The target is a bacterial polymerase nucleotidyl transferase domain-containing protein.

Target sequence: MSVDHDTEAAVRRFLALITGRYDIAGAVIYGSRARGTHRPDSDVDVAVLLRGEHKRTLPTTLAMADVAYDVFFDTGIDISPLPVWIDEWEHPETSSNPDLLRNINREGVWLEYGD

Starting minibinder sequence: DRREILERIAELAEELGVPPSDRTQRALERFPPRDLREVLRALEARRDPAAPRIILRALEPFDN

The two are predicted to dock like this:
């Protein structure tokens, strides 16, 4: 993991808060933090990989953002969550934003889930 | 109807001092009314300015 400890801890806290509602297959940190071009106060972009029945992405994003706000209140770290169902992850051409998924796959830093 | 919801989102963002980014604005302009109502409800749920910043930032990936 190339991400600093405080960032990793905040993301793991976020995941722990949502795992009761979602079947999480994994999490990928992307964007400026994955590229190493971030400022210390930059948002942490997190793709949350989900198993199960594909739901509407926007309401899921908003529900996750509400949890991200609670994590921000406790940690000072902004998480910008993006739910991605495994079927889209494996077949980006079926997504509404295939290029984003390809970029995340190419540049993202996987968070070891379950350790 | 759609236009009215967009205007309310813009008013609330301005009141809270958190103007949407260009990417967020592009996403909002593409959303159907059902999705816009969900965004508005999320913005109305908390009064702390950090909440709308996080909510509006989370919309950026929807800008295409």
């Amino acid at each position: 993991m190339s991400v600093d400890h405080d960032t990793e801890a905040a993301v793991r806290r976020f995941l722990a808060l949502i795992t009761g509602r979602y079947d999480i297959a994994g999490a990928v940190i992307y964007g400026s933090r994955a590229r190493g071009t971030h400022r210390p106060d930059s948002d942490v972009d997190v793709a949350v990989l989900l198993r199960g029945e594909h739901k509407r992405t926007l309401p899921t994003t908003l529900a996750m953002a509400d949890v991200a706000y609670d994590v921000f209140f406790d940690t000072g770290i902004d998480i910008s969550p993006l739910p991605v169902w495994i079927d889209e992850w494996e077949h980006p051409e079926t997504s509404s934003n295939p290029d984003l998924l390809r970029n995340i796959n190419r540049e993202g830093v996987w968070l070891e889930y379950g350790d | 109807d759609r236009r009215e919801i967009l205007e309310r989102i813009a008013e609330l963002a301005e009141e809270l001092g958190v103007p949407p980014s260009d990417r967020t604005q592009r996403a909002l302009e593409r959303f159907p009314p059902r999705d816009l109502r969900e965004v508005l409800r999320a913005l109305e749920a908390r009064r702390d300015p950090a909440a709308p910043r996080i909510i509006l930032r989370a919309l950026e990936p929807f800008d295409n």

All structures and outcomes here come from computational predictions of the binding interface, not from measurements.

## Candidate 1: E15R, D35E and A50T

With E15R, D35E and A50T, predicted affinity improves over the starting design. On binder helix 4, A50 lies against the target's Y69 and F72, and the larger threonine also reaches F73. On helix 3, E35 does what the aspartate did, pairing with target R56 and resting on L58, which binder V39 now touches too. Position 15, on helix 1, makes no steady contact with either side chain.

Fuller coverage of the aromatic patch is a plausible reason for the gain, but no single swap can take the credit. All three are carried forward.

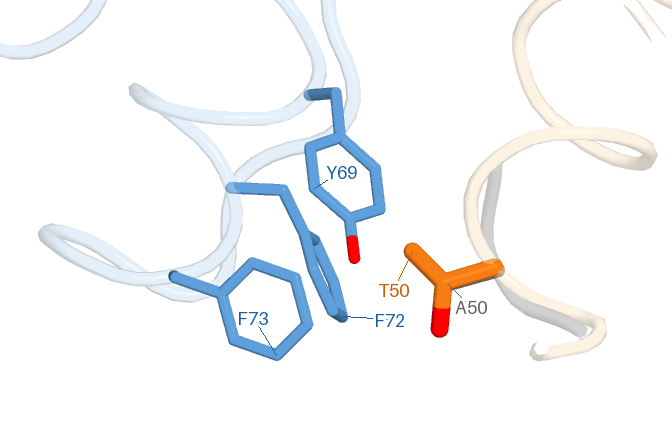
A50T beside target Y69, F72 and F73, with the old side chain in gray, the new one in orange and target residues in blue. Throughout, dashed lines are the polar contacts of just the one model drawn; the discussion ignores those that don't recur across predictions.

## Candidate 2: I54M

Binding to the target after I54M is predicted to improve. The isoleucine, on helix 4, sits against target A65, A68, Y69 and F72. Methionine gives up A65, keeps the others and extends to D78. Its longer, unbranched side chain probably follows this surface better, and its sulfur is generally at home beside aromatic rings. M54 is kept, making this the best design so far.

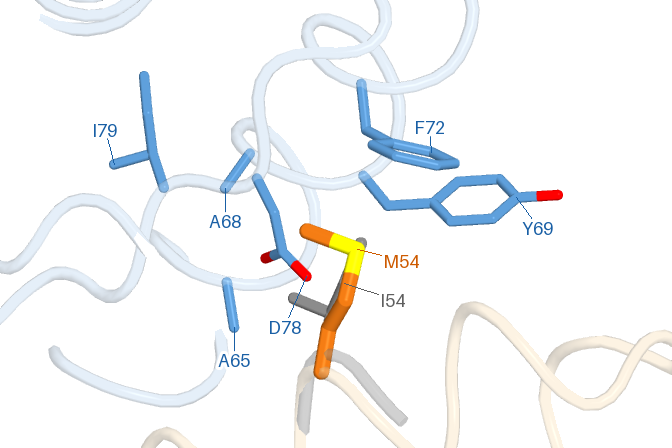
I54M among target A65, A68, Y69, F72, D78 and I79.

## Candidate 3: V39D, R57M and L59W

Computed affinity after V39D, R57M and L59W stands far below that of the best design so far. Binder R57, on helix 4, forms salt bridges with target D43 and D45, whereas the neutral methionine lies against S80 and L82. On helix 3, D39 stays on target L58 and adds a salt bridge to R56. On helix 4, W59 leans on target L58, which the leucine only grazed.

The whole binder shifts: its F31 moves from target L58 to R56, its R34 leaves R56, and its E35 and A42 settle against R56 and P59, respectively. The new contacts apparently cannot make up for the lost ion pairs, though the swaps are not separated here. None is kept.

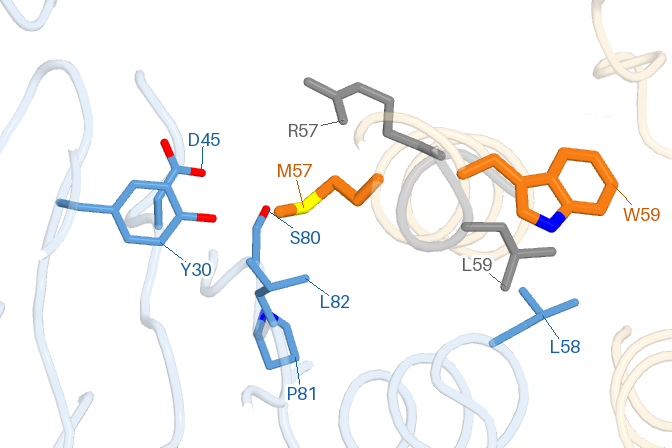
R57M and L59W, with the old binder laid onto the new pose, near target D45, L58, S80 and L82.

## Candidate 4: D48N

The sequence containing D48N is predicted to bind more loosely. D48, in the binder loop before helix 4, hydrogen-bonds to target Y69 and rests against it, while asparagine hardly meets that tyrosine. The two side chains are nearly the same size, so the charge probably matters, perhaps because a carboxylate is the stronger acceptor for a tyrosine hydroxyl. D48 stays.

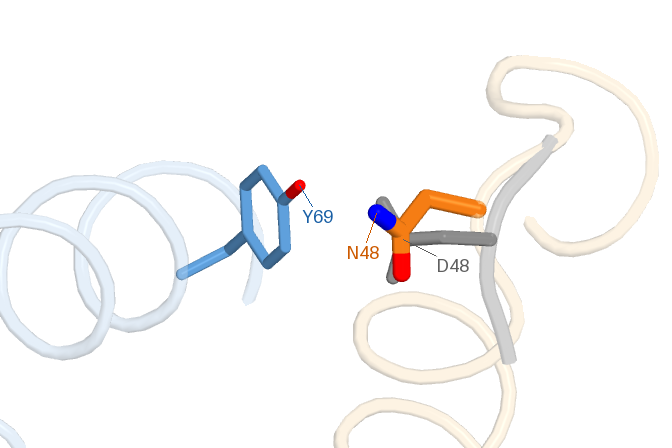
D48N next to target Y69.

## Candidate 5: F31M, D48N and F62L

Together, F31M, D48N and F62L weaken the modelled affinity. In a binder loop, M31 takes over the phenylalanine's contact with target L58. N48 retains the hydrogen bond to target Y69 this time, but loses the packing. On helix 4, F62 covers target T57, L58 and T61, whereas leucine only brushes these and L82. Since D48N is unfavorable alone, it may account for the loss without either aromatic ring being to blame. The set is dropped.

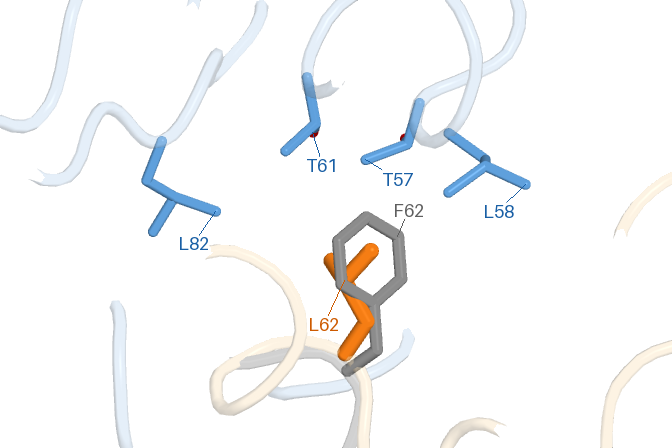
F62L with target T57, L58, T61 and L82.

## Candidate 6: E7Q, L36A and I55T

With E7Q, L36A and I55T, predicted affinity is compromised. Binder positions 7 on helix 1 and 36 on helix 3 have no steady target contact before or after, and position 55 on helix 4 only grazes target L62 either way. The contacts do not explain the result. Trimming one hydrophobic side chain and making another polar may loosen the binder's own core. These swaps are discarded.

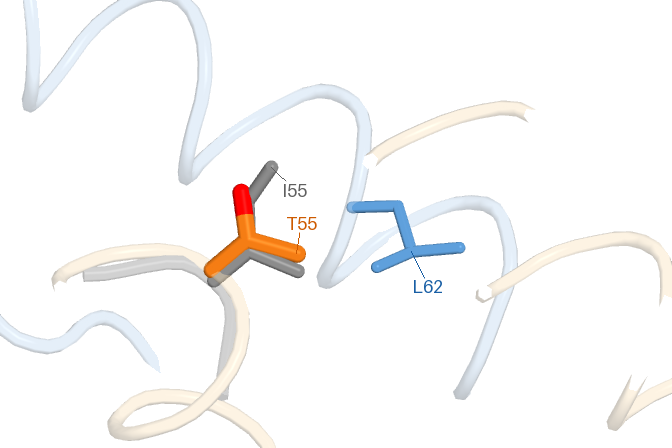
I55T near target L62.

## Candidate 7: F31L, R34G and I55V

Binding after F31L, R34G and I55V is predicted to be greatly reduced. Binder L31 still rests on target L58, and V55 skims target L62 as the isoleucine did. R34, on helix 3, lies against target R56 despite their like charges, and glycine removes that packing along with any repulsion. Elsewhere, binder V39 loses target L58, and binder R57 trades target D45 for D78.

Glycine tends to destabilize helices, which could explain changes so far from the swap, but R34G is not tested alone. The best design so far is unchanged.

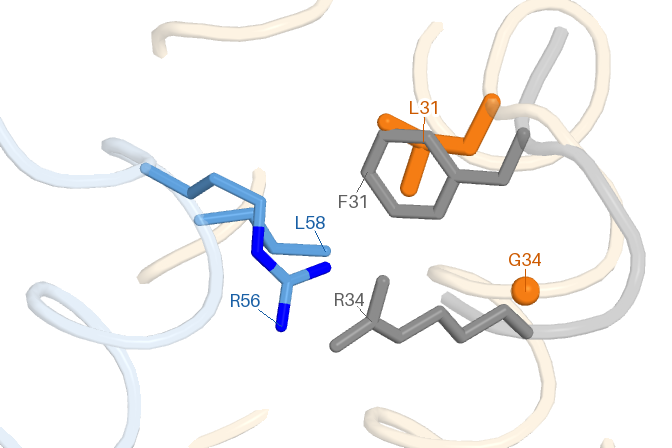
F31L and R34G beside target R56 and L58.

## Candidate 8: F62L

Expected affinity after F62L alone stands about level with that of the best design so far. The leucine holds on to target L58 but lets go of T57 and T61, and binder N64 no longer rests against target N97. A smaller hydrophobic side chain seems sufficient at this end of helix 4, which suggests that F62L is not the main trouble in candidate 5. With nothing gained, F62 remains.

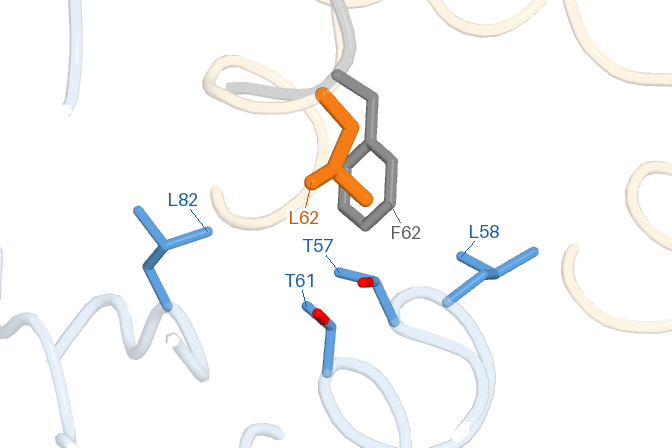
F62L facing target T57, L58, T61 and L82.

## Candidate 9: V39Y, R46F and R57N

The sequence containing V39Y, R46F and R57N is predicted to bind far more loosely. It cannot be placed reliably on the target, so only the old contacts can be read. Binder R46, in the loop before helix 4, pairs with target D66 and D70 and lies along Y69, while R57 pairs with target D43 and D45. Neither replacement offers these acids a positive charge. Tyrosine may also be too bulky where binder V39 meets target L58. None of the swaps goes forward.

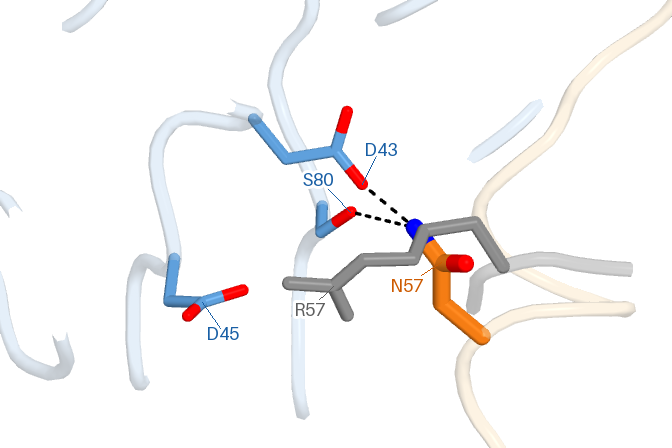
R57N with target D43, D45 and S80.

## Candidate 10: D1S

D1S leaves predicted affinity essentially as it is. The binder's first residue has no lasting contact with the target as either aspartate or serine, so its charge probably matters little. The swap is not adopted.

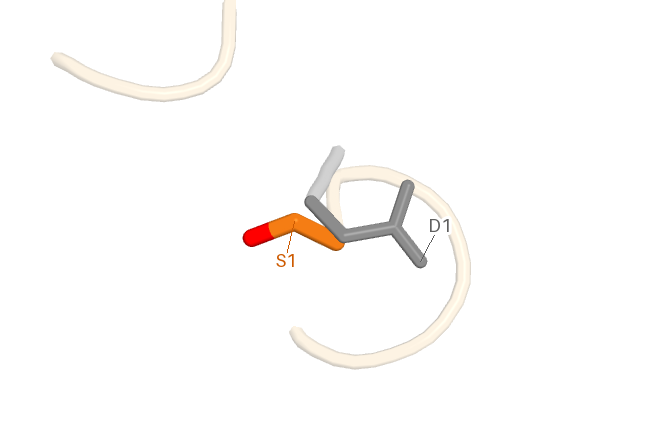
D1S, with no target residue close enough to be drawn.

## Candidate 11: P49A

With P49A, computed affinity is severely compromised. Neither residue makes a steady target contact, yet the neighbors suffer: binder R46 loses its salt bridge to target D70, and D48 loses its packing against target Y69. Proline restricts the backbone and suits the start of a helix, so at the head of helix 4 it likely holds the preceding loop in its binding shape. P49 is retained.

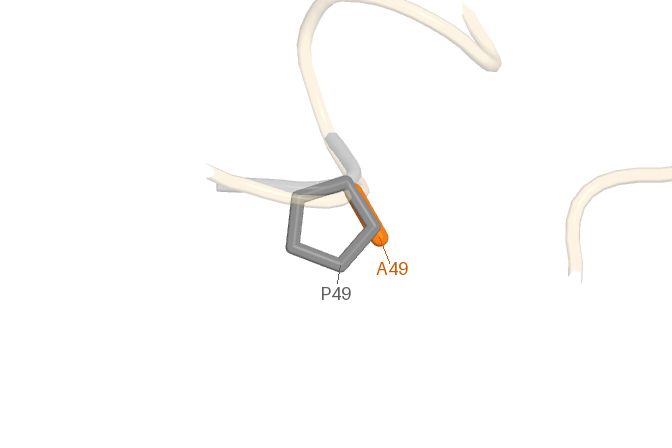
P49A, with no target residue within drawing range.

## Candidate 12: F31D, E35W and R57A

Binding after F31D, E35W and R57A is expected to fall sharply. No trustworthy arrangement of the complex emerges, but each swap removes a sensible pairing. Aspartate puts a charge where binder F31 met the hydrophobic target L58, tryptophan cannot form E35's salt bridge to target R56, and alanine offers nothing to target D43 and D45. Their shares of the loss are unknown, and all are dropped.

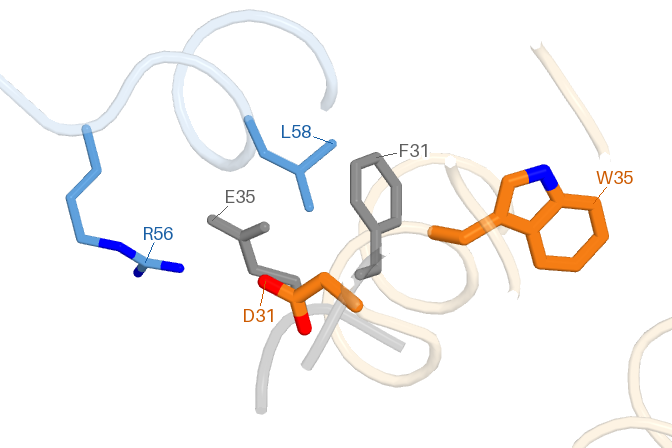
E35W and F31D, with the variant laid onto the earlier design's pose, beside target R56 and L58.

## Candidate 13: R57G

Predicted affinity after R57G stands far below that of the best design so far. The salt bridges to target D43 and D45 vanish, leaving only a glancing contact with S80. Here position 57 is changed alone. Glycine may also weaken helix 4, but the candidates carrying helix-friendly methionine or alanine fare badly too, albeit alongside other swaps. The missing positive charge is the likeliest common cause, and R57 stays.

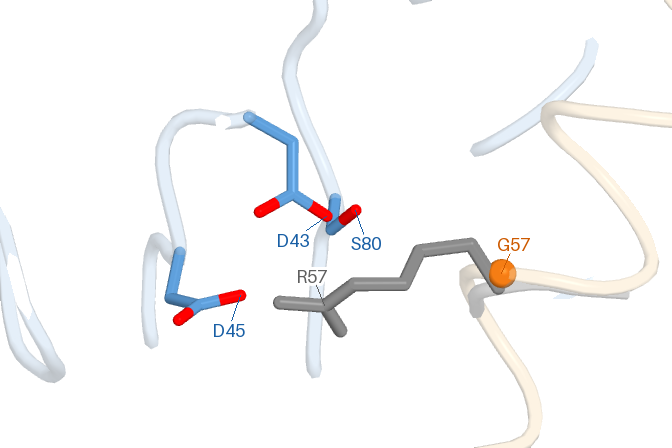
R57G near target D43, D45 and S80.

## Candidate 14: R53K

The sequence containing R53K binds more loosely in the prediction. R53, on helix 4, forms a salt bridge with target D78, but lysine finds no steady partner. Binder R57 picks up D78 and gives up target D45. Charge alone appears insufficient at position 53: arginine's reach and broad guanidinium group probably secure D78 and leave R57 free for its own partners. R53 is kept.

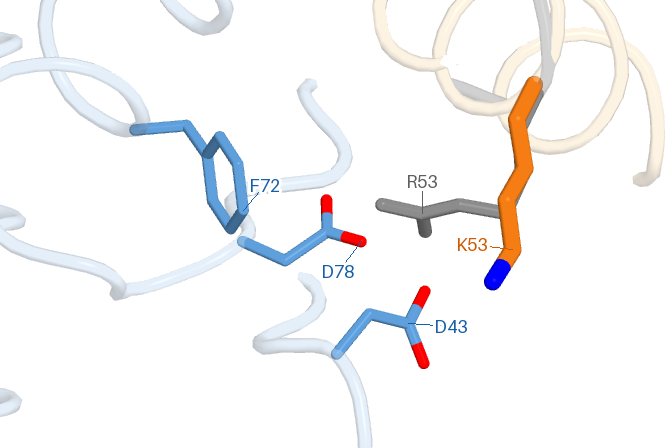
R53K with target D43, F72 and D78.

## Candidate 15: E35T, D48I and A51V

Together, E35T, D48I and A51V greatly weaken the modelled affinity. The binder's placement is too uncertain to show new contacts. Threonine lacks the charge that binder E35 offers target R56, and isoleucine cannot reproduce D48's hydrogen bond to target Y69. On helix 4, valine may crowd the same tyrosine where A51 fits against it. The set is rejected.

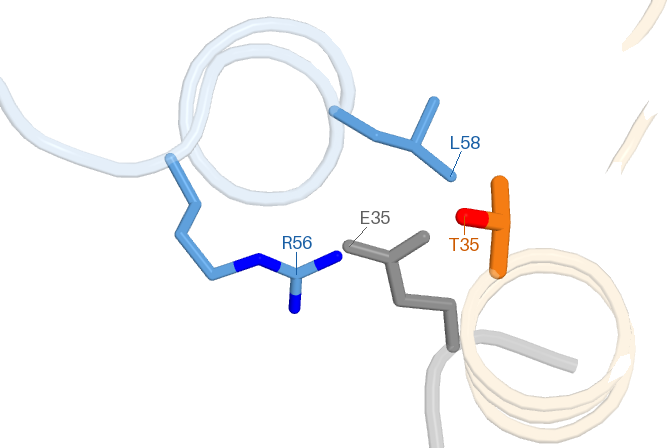
E35T beside target R56 and L58.

## Candidate 16: R46L, D48F and M54R

With R46L, D48F and M54R, predicted affinity is heavily compromised, again without a dependable binding mode. All three original residues touch target Y69. The loop swaps remove the groups that pair with target D66 and D70 and hydrogen-bond to Y69, while M54R brings a charge to the largely nonpolar surface of A68, Y69 and F72. Inverting the polar and nonpolar pattern probably spoils this patch, and none of the swaps is kept.

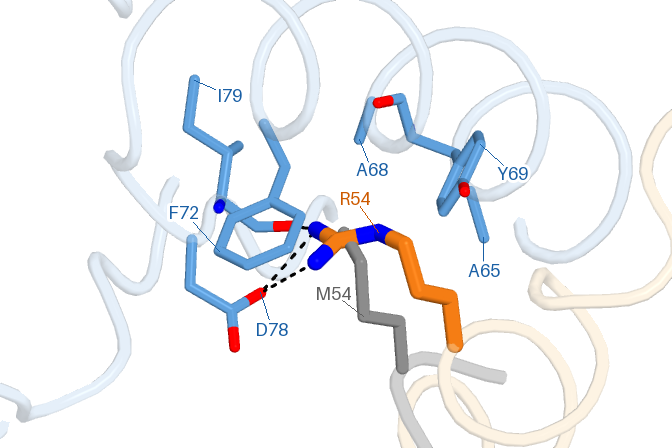
M54R among target A65, A68, Y69, F72, D78 and I79.

## The best design and what the target wants

The best design overall is candidate 2, which carries E15R, D35E, A50T and I54M and is predicted to bind far better than the start.

Final sequence: DRREILERIAELAERLGVPPSDRTQRALERFPPRELREVLRALEARRDPTAPRMILRALEPFDN

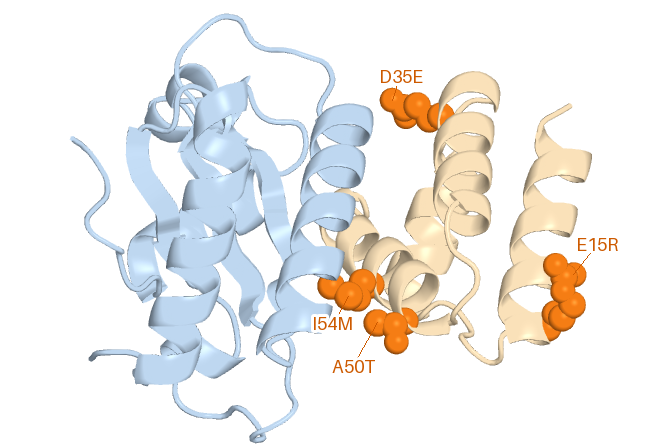
The whole final complex, with the target in pale blue, the binder in pale orange and the side chains that differ from the start as orange spheres.

The predictions favor binder arginines facing the target's acids: R46 for D66 and D70, R53 for D78, and R57 for D43 and D45. Single swaps support this at 53 and 57, whereas R46 is changed only in combination. Around target Y69 and F72, they favor a flexible, nonpolar methionine at binder position 54 and a hydrogen-bonding aspartate at 48, with P49 apparently bracing the loop. The small T50 and A51 complete that patch, though neither is tested alone.

Near target R56 and L58, the favored design offers the acidic E35 and E38 to the arginine and the hydrophobic F31, V39 and F62 to the leucine, with leucine also tolerated at binder position 62. The predictions argue against removing or shortening the interface arginines, neutralizing D48 or replacing P49. Less directly, they also discourage glycine within the helices and trimming hydrophobic residues that may support the binder's fold.